# Mutating a nanobody against a bacterial ATP-binding protein

The target was a bacterial ATP-binding protein, or possibly one domain of it. The site lay on a set of β-strands and their neighboring loops, and mixed hydrophobic, polar and acidic side chains.

Target sequence: MQQGESLTLEFKSDAKCLPDCDLIAAVVSLANTNGGSLILGVEGSGEVTGLHRKHQSMQGLSAFIANKTTPPVFVEVIGHQLDDCTIAQIIVQKSRQLISTSEDLLQHRRFVVA

Starting nanobody (VHH): QVQLVESGGGLVQAGASLRLSCAASGSISDFGFYIMGWYRQAPGKQRELVAAISSSGSSTNYADSVKGRFTISRDRAKNMVYLQMNSLKPEDTAVYYCNFRWIVPRGSESSWGQGTQVTVSS

Modelled complex:
Amino acid sequence: MQQGESLTLEFKSDAKCLPDCDLIAAVVSLANTNGGSLILGVEGSGEVTGLHRKHQSMQGLSAFIANKTTPPVFVEVIGHQLDDCTIAQIIVQKSRQLISTSEDLLQHRRFVVA
Amino acid sequence: QVQLVESGGGLVQAGASLRLSCAASGSISDFGFYIMGWYRQAPGKQRELVAAISSSGSSTNYADSVKGRFTISRDRAKNMVYLQMNSLKPEDTAVYYCNFRWIVPRGSESSWGQGTQVTVSS
């Protein structure tokens, strides 16, 4: 059905440096559902707060994600410049295999995502 | 999709003020995050950013050449974006375009207005 099959955009703050576990969990959730993009540096209100300095490397983000997922998830990361700050768009393709960061986290997210 | 209509351009003398308006219509409520802004293009030059504002209004961006003179603002309820242009200079003469930019799963896309002419005479 057309209405049930759309790519997702998820927005996460990085003002206080998004914890690694939350970043990876968001990527895994997208990979295990319909794919989409995770946008770092935008608040839930739509406010632009930008990337934390730890996350300024697009290649660094992609390598980190591949290293922390099983099987590895290879994402494309695009920086969007908004005057004095950057936000990152992490493009996640839907996986044909179930992606895990840990058995407990994956099981918990699978039952809660809806 | 999203349609943009600019208004408020005209011929004015240096030092005067103008207020540009941009009305956005279409499927705007479908976007959780987007950026609206004003670009300008003088004859023979590339289109350049003048001012931009995030969908929430929390983040603005100005070209150095207009800082302190121009103010971008928006009315979310009416899907309007405004550019208040004070202390206009002949160098500000250009066609001003409204822009609506949104992030799609594989990048970003833009809609543009048809432009409104601003001419500043000395």

The structures and outcomes below are all model predictions, and none has been tested experimentally. Numbering runs sequentially along each chain, without an antibody scheme. Mutations were always on the nanobody, and each variant was compared with the parent sequence, meaning the best design up to that point. The starting nanobody had no reliably modelled binding mode.

## G107→H

G107 in CDR3 had no assignable contacts. Histidine there was predicted to weaken binding. The complex remained uncertain, leaving no structural explanation.

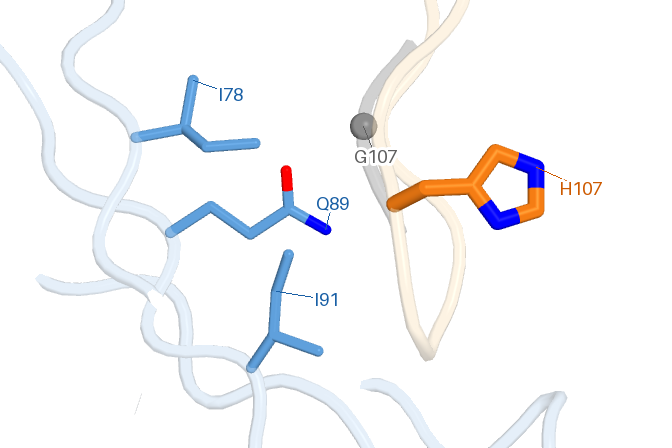
G107→H with target I78, Q89 and I91, showing the old side chain in gray, the new one in orange and target residues in blue. The close-ups each come from a single predicted structure, whose polar contacts are dashed; some don't hold up in repeat predictions, and the text doesn't count them.

## T60→N + I103→T

Neither T60 in CDR2 nor I103 in CDR3 had a known partner. By the model, this variant was less likely to bind. Losing a hydrophobic side chain may have hurt, but no dependable binding mode emerged to separate the two effects.

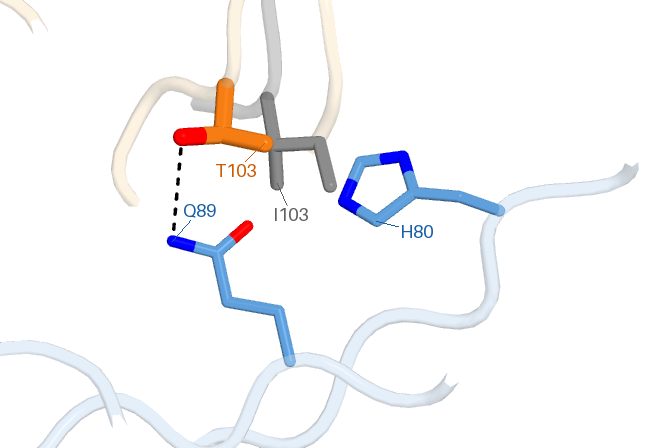
I103→T with target H80 and Q89.

## G32→T

G32 in CDR1 likewise had no defined contacts. Threonine was predicted to be roughly neutral. The nanobody's placement stayed unresolved, and the starting sequence remained the parent.

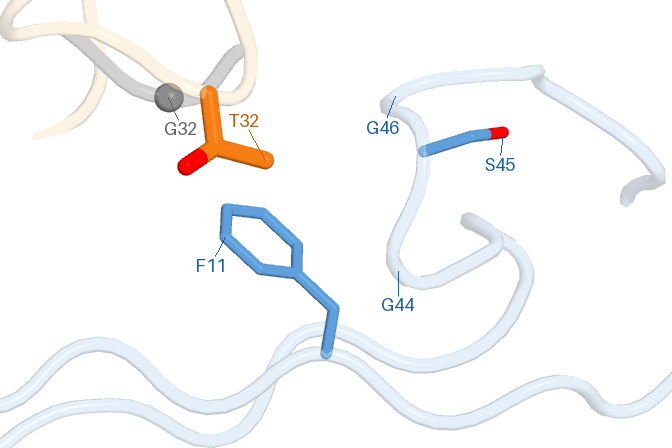
G32→T with target F11, G44, S45 and G46.

## S56→V + R101→W

S56 in CDR2 and R101 in CDR3 had no established partners. Replacing both was predicted to strengthen binding greatly, and this variant became the parent sequence.

A defined complex appeared, with V56 against target S45 and G46, and W101 against target H80 and L82. Valine can cover a loop with small side chains, while tryptophan offers a broad face to histidine and leucine. The pair probably anchored separate parts of the site, though neither mutation could be credited alone.

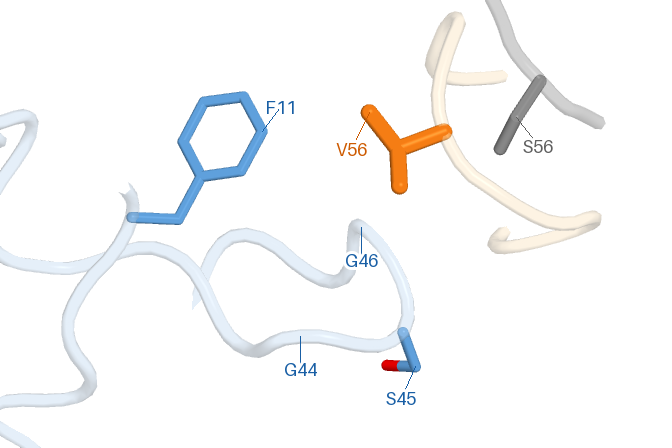
S56→V with target F11, G44, S45 and G46.

## G107→A

In the new parent, the backbone of G107 hydrogen-bonded to target Q89. Alanine made the nanobody far less likely to bind, by the model, and the defined binding mode disappeared. Since histidine had also fared poorly, the loop may have needed glycine's backbone freedom or lacked room for a side chain.

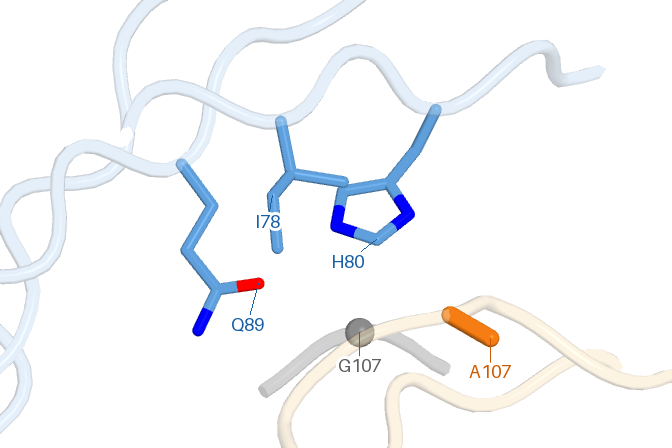
G107→A with target I78, H80 and Q89.

## S59→M

S59 in CDR2 rested against target E47. Methionine was predicted to be strongly deleterious. It reached target V48, but nanobody framework residue Y39 lost its hydrogen bond and packing with target D83, and nanobody I103 left target H80. The longer side chain may have nudged the nanobody out of position.

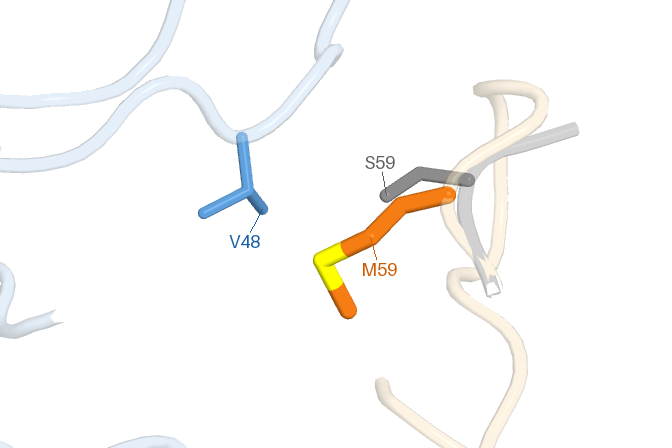
S59→M with target V48.

## D30→I + I35→T

In CDR1, D30 had no persistent partner, while I35 only grazed target V48 and L82. The model rated this variant less likely to bind.

I30 stayed uninvolved, T35 packed against target L82, and nanobody I103 gained target Q89. However, nanobody Y39 again lost target D83, which may have outweighed those gains.

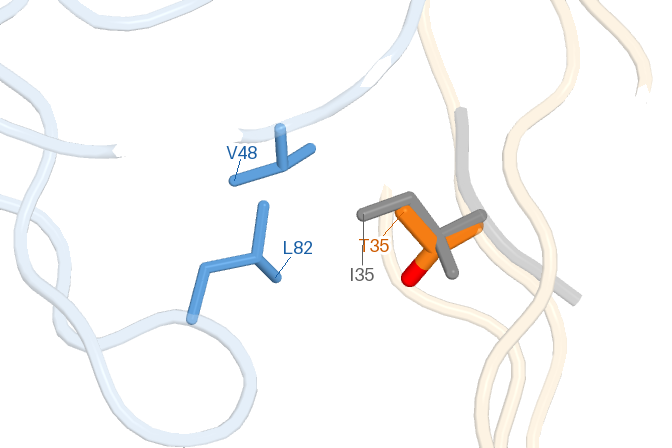
I35→T with target V48 and L82.

## N61→K

N61 in CDR2 made no lasting contact with the target. Lysine was predicted to be beneficial and was carried forward in the parent sequence. K61 formed a salt bridge with target D84. Its length and positive charge probably let it reach a carboxylate that asparagine could not engage.

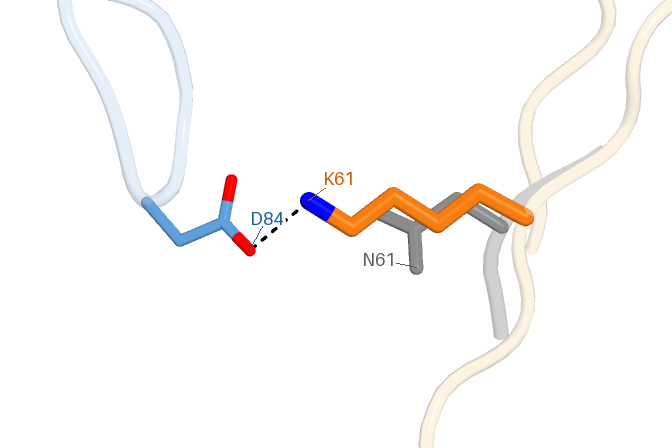
N61→K with target D84.

## P105→I + R106→G

In CDR3, P105 lay against target L7 and hydrogen-bonded through its backbone to target Q89. R106 packed against target E76 and I91, forming a salt bridge with E76. A large loss of binding was predicted for the pair.

I105 kept L7 but lost the hydrogen bond, and G106 merely brushed the target. Nanobody G107 also lost its bond to Q89, while I103 traded target H80 for target I39. Removing a rigid proline and a charged anchor together likely loosened the loop.

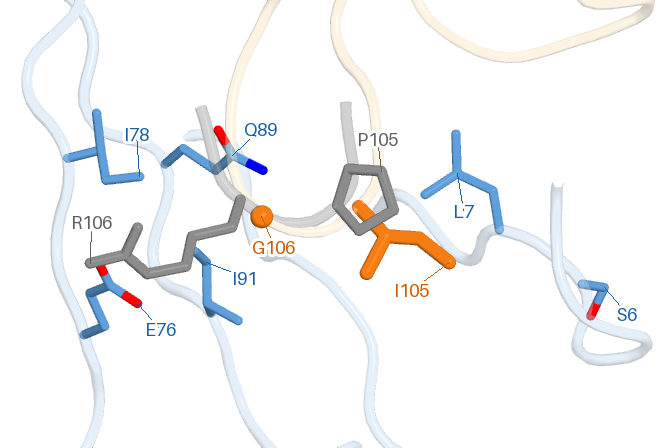
P105→I + R106→G with target L7, E76, Q89 and I91.

## F31→R + G32→T

In CDR1, F31 had no consistent partner, and G32 lightly touched target L9 and F11. This variant was more likely to bind, by the model, and both mutations joined the parent sequence.

R31 skimmed target S6, L7 and L9, T32 skimmed L7 and L9, and nanobody I103 gained packing against target I39. Such light contacts did not readily explain the gain, which might have come from loop shape. G32→T alone had been predicted neutral, but in a different parent, so the credit remained shared.

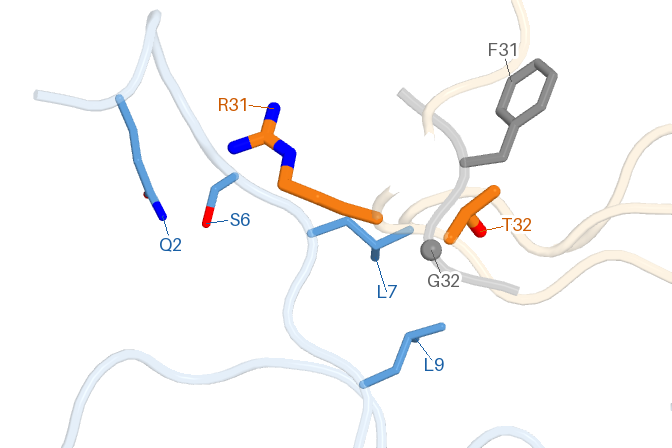
F31→R + G32→T with target S6, L7 and L9.

## F33→P + S59→K

F33 in CDR1 covered target F11, V42 and V48, and S59 sat against target G46 and E47. Together, the mutations were predicted to weaken binding severely.

The nanobody shifted. P33 lost V48, while K59 packed against target D83 and formed a salt bridge with target D84. Nanobody S54 moved its hydrogen bond from the backbone of target G46 to D83, and framework residues Y39 and L49 lost their hydrogen bond and packing, respectively, with D83. The new pairings apparently could not replace the original fit.

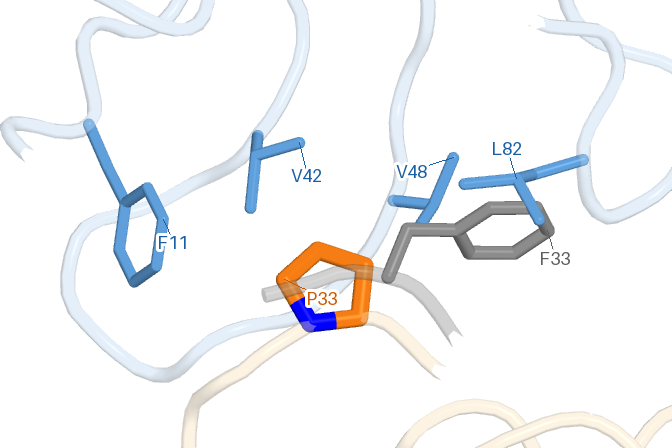
F33→P with target F11, V42, V48 and L82.

## K61→R + V104→Y

K61 held the salt bridge to target D84, and the backbone of V104 in CDR3 hydrogen-bonded to target Q89. The model found this variant much less likely to bind.

Both interactions survived, and R61 added contacts with target C85 and the backbone of V48. But the nanobody moved, and despite new CDR3 contacts, its F33, Y39 and W101 lost interactions with target V48, D83 and L82, respectively. Either larger side chain could have forced the move.

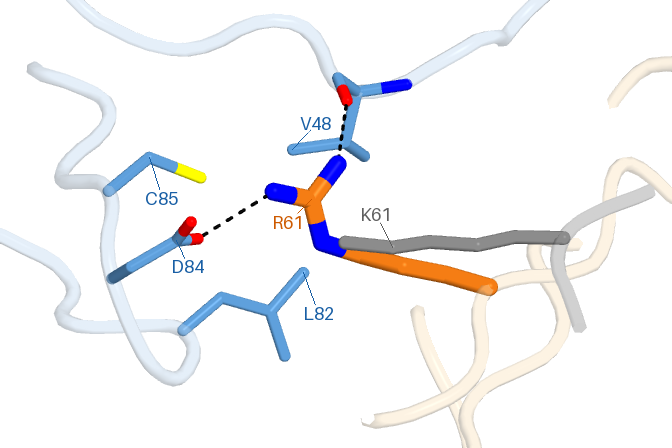
K61→R with target V48, L82, D84 and C85.

## F33→S + I103→W

F33 lay on the target's F11, V42 and V48 patch, while I103 nestled among target L9, I39, H80 and Q89. These substitutions were predicted to be highly deleterious, and no reliable complex remained. Serine probably left one hydrophobic patch uncovered, and tryptophan may have overfilled the other.

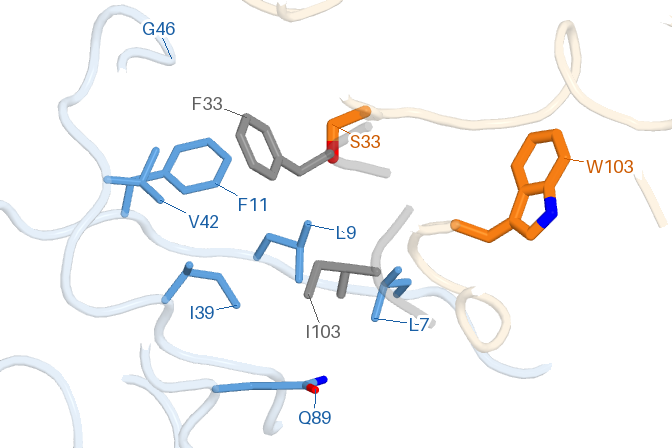
F33→S + I103→W with target L9, F11, I39, V42 and Q89.

## V104→G + R106→G

V104 supplied a backbone bond to target Q89, and R106 engaged target E76 and I91. Predicted binding fell sharply with glycine at both positions.

G104 hardly reached Q89, G106 had no stable partner, and nanobody I103 lost target L9 and Q89. Nanobody S108 gained contacts with target H80, but the loop had lost its salt bridge and probably become too flexible.

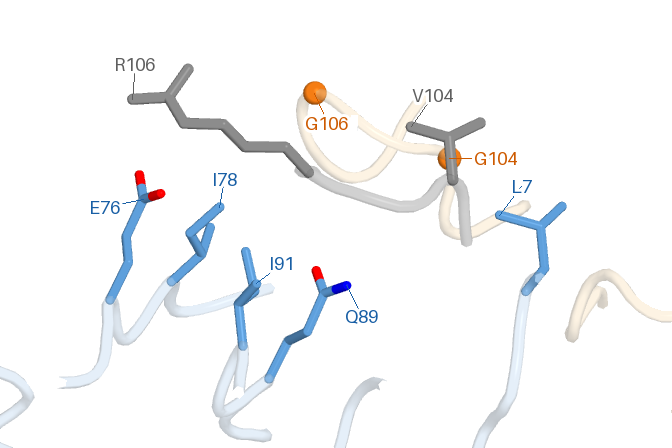
V104→G + R106→G with target L7, E76, Q89 and I91.

## F33→M + P105→N

F33 spanned target F11, V42 and V48, and P105 contacted target L7 and Q89. By the model, binding became far less likely.

N105 preserved proline's contacts, but M33 missed V48, and nanobody I103 slipped off target L9 and Q89. Both replacements were more flexible than the originals and may have held the loops less precisely.

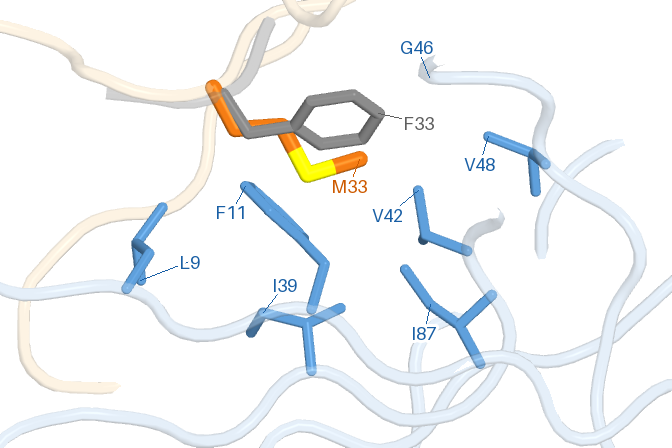
F33→M with target F11, V42 and V48.

## W101→V + V104→N

W101 packed against target H80 and L82, while the V104 backbone bonded to target Q89. The combination was predicted to weaken binding substantially.

V101 only grazed H80, though N104 kept the bond. The nanobody shifted, forming some new contacts while its F33, Y39 and I103 lost interactions with target V48, D83 and L9, respectively. Valine was plausibly too small to replace tryptophan, but asparagine could also have been responsible.

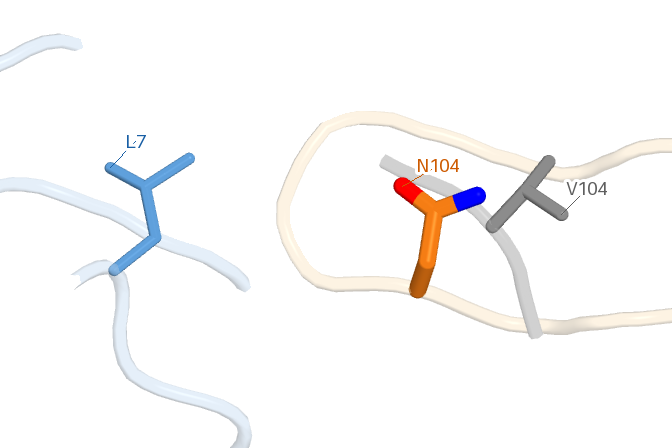
V104→N with target L7.

## V104→N

Here only V104, with its backbone bond to target Q89, was replaced. Asparagine alone was predicted to be strongly deleterious, so the previous loss did not require W101→V.

The bond persisted, yet nanobody P105 lost its own bond to Q89, and F33 lost target V48. Nanobody R106 gained a salt bridge with target E5 but stopped packing against E76. Valine's β-branched side chain probably favored an extended loop shape that asparagine, glycine and tyrosine supported less well.

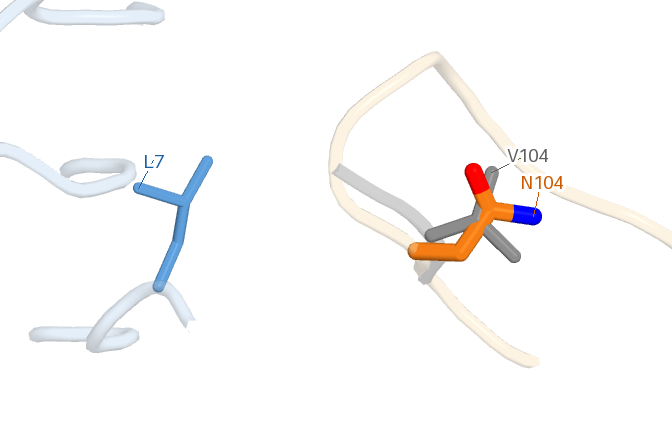
V104→N with target L7.

## I35→L + S108→T

I35 packed against target L82, and S108 in CDR3 hydrogen-bonded to target H80. These conservative mutations were predicted to weaken binding.

L35 added target V48, but T108 packed against H80 without the hydrogen bond, and nanobody I103 lost H80 and target Q89. Threonine's extra methyl group may have crowded this spot, although leucine's effect was not isolated.

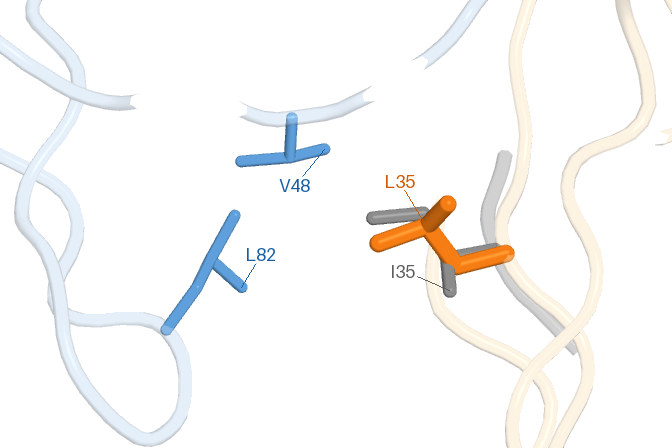
I35→L with target V48 and L82.

## W101→R + R106→L

W101 covered target H80 and L82, and R106 paired with target E76 while lying against I91. The variant was far less likely to bind, by the model, and could no longer be placed reliably. It probably suffered from losing both an aromatic anchor and a salt bridge.

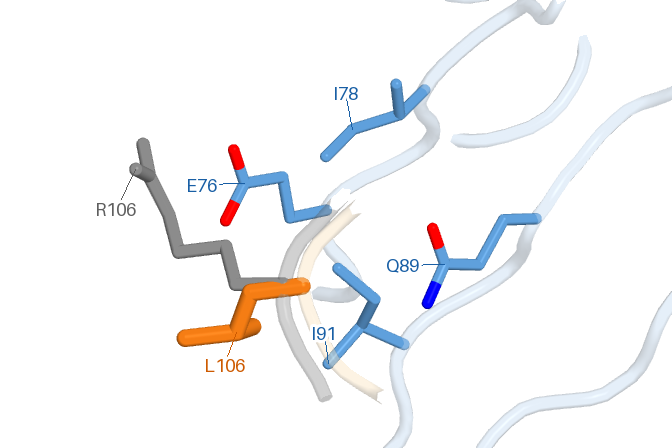
R106→L with target E76, I78, Q89 and I91.

## The resulting design

The best design came from the F31→R + G32→T variant, which also carried S56→V + R101→W and N61→K. It had a well-defined modelled interface and was predicted to be far more likely to bind than the starting nanobody.

Final sequence: QVQLVESGGGLVQAGASLRLSCAASGSISDRTFYIMGWYRQAPGKQRELVAAISSVGSSTKYADSVKGRFTISRDRAKNMVYLQMNSLKPEDTAVYYCNFWWIVPRGSESSWGQGTQVTVSS

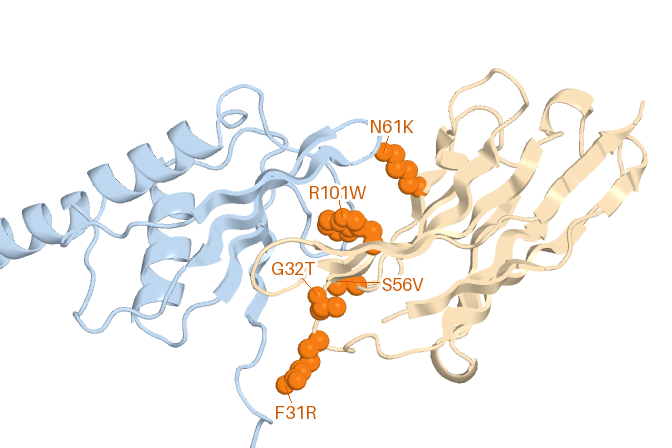
The whole final complex, with the target in pale blue, the nanobody in pale orange and side chains differing from the start as orange spheres.

## What this target wants from a binder

The predictions favored well-fitted hydrophobic side chains: nanobody F33 on target F11, V42 and V48, V56 on target F11 and G46, W101 on target H80 and L82, I35 on L82, and I103 among target L9, I39, H80 and Q89. Much of this evidence came from paired mutations, so individual contributions remained uncertain.

Around that core, they favored positive charges from nanobody K61 and R106 facing target D84 and E76, with framework Y39 and L49 against target D83. Small serines at nanobody positions 54, 59 and 108 suited target G46, E47 and H80, respectively.

In CDR3, the model preferred keeping V104, P105 and G107, whose backbones bonded to target Q89. The changes to avoid were a side chain at 107, asparagine at 104, a long residue at 59 and, less certainly, loss of the aromatic rings at 33 and 101. New contacts generally brought no predicted benefit when they displaced the existing fit.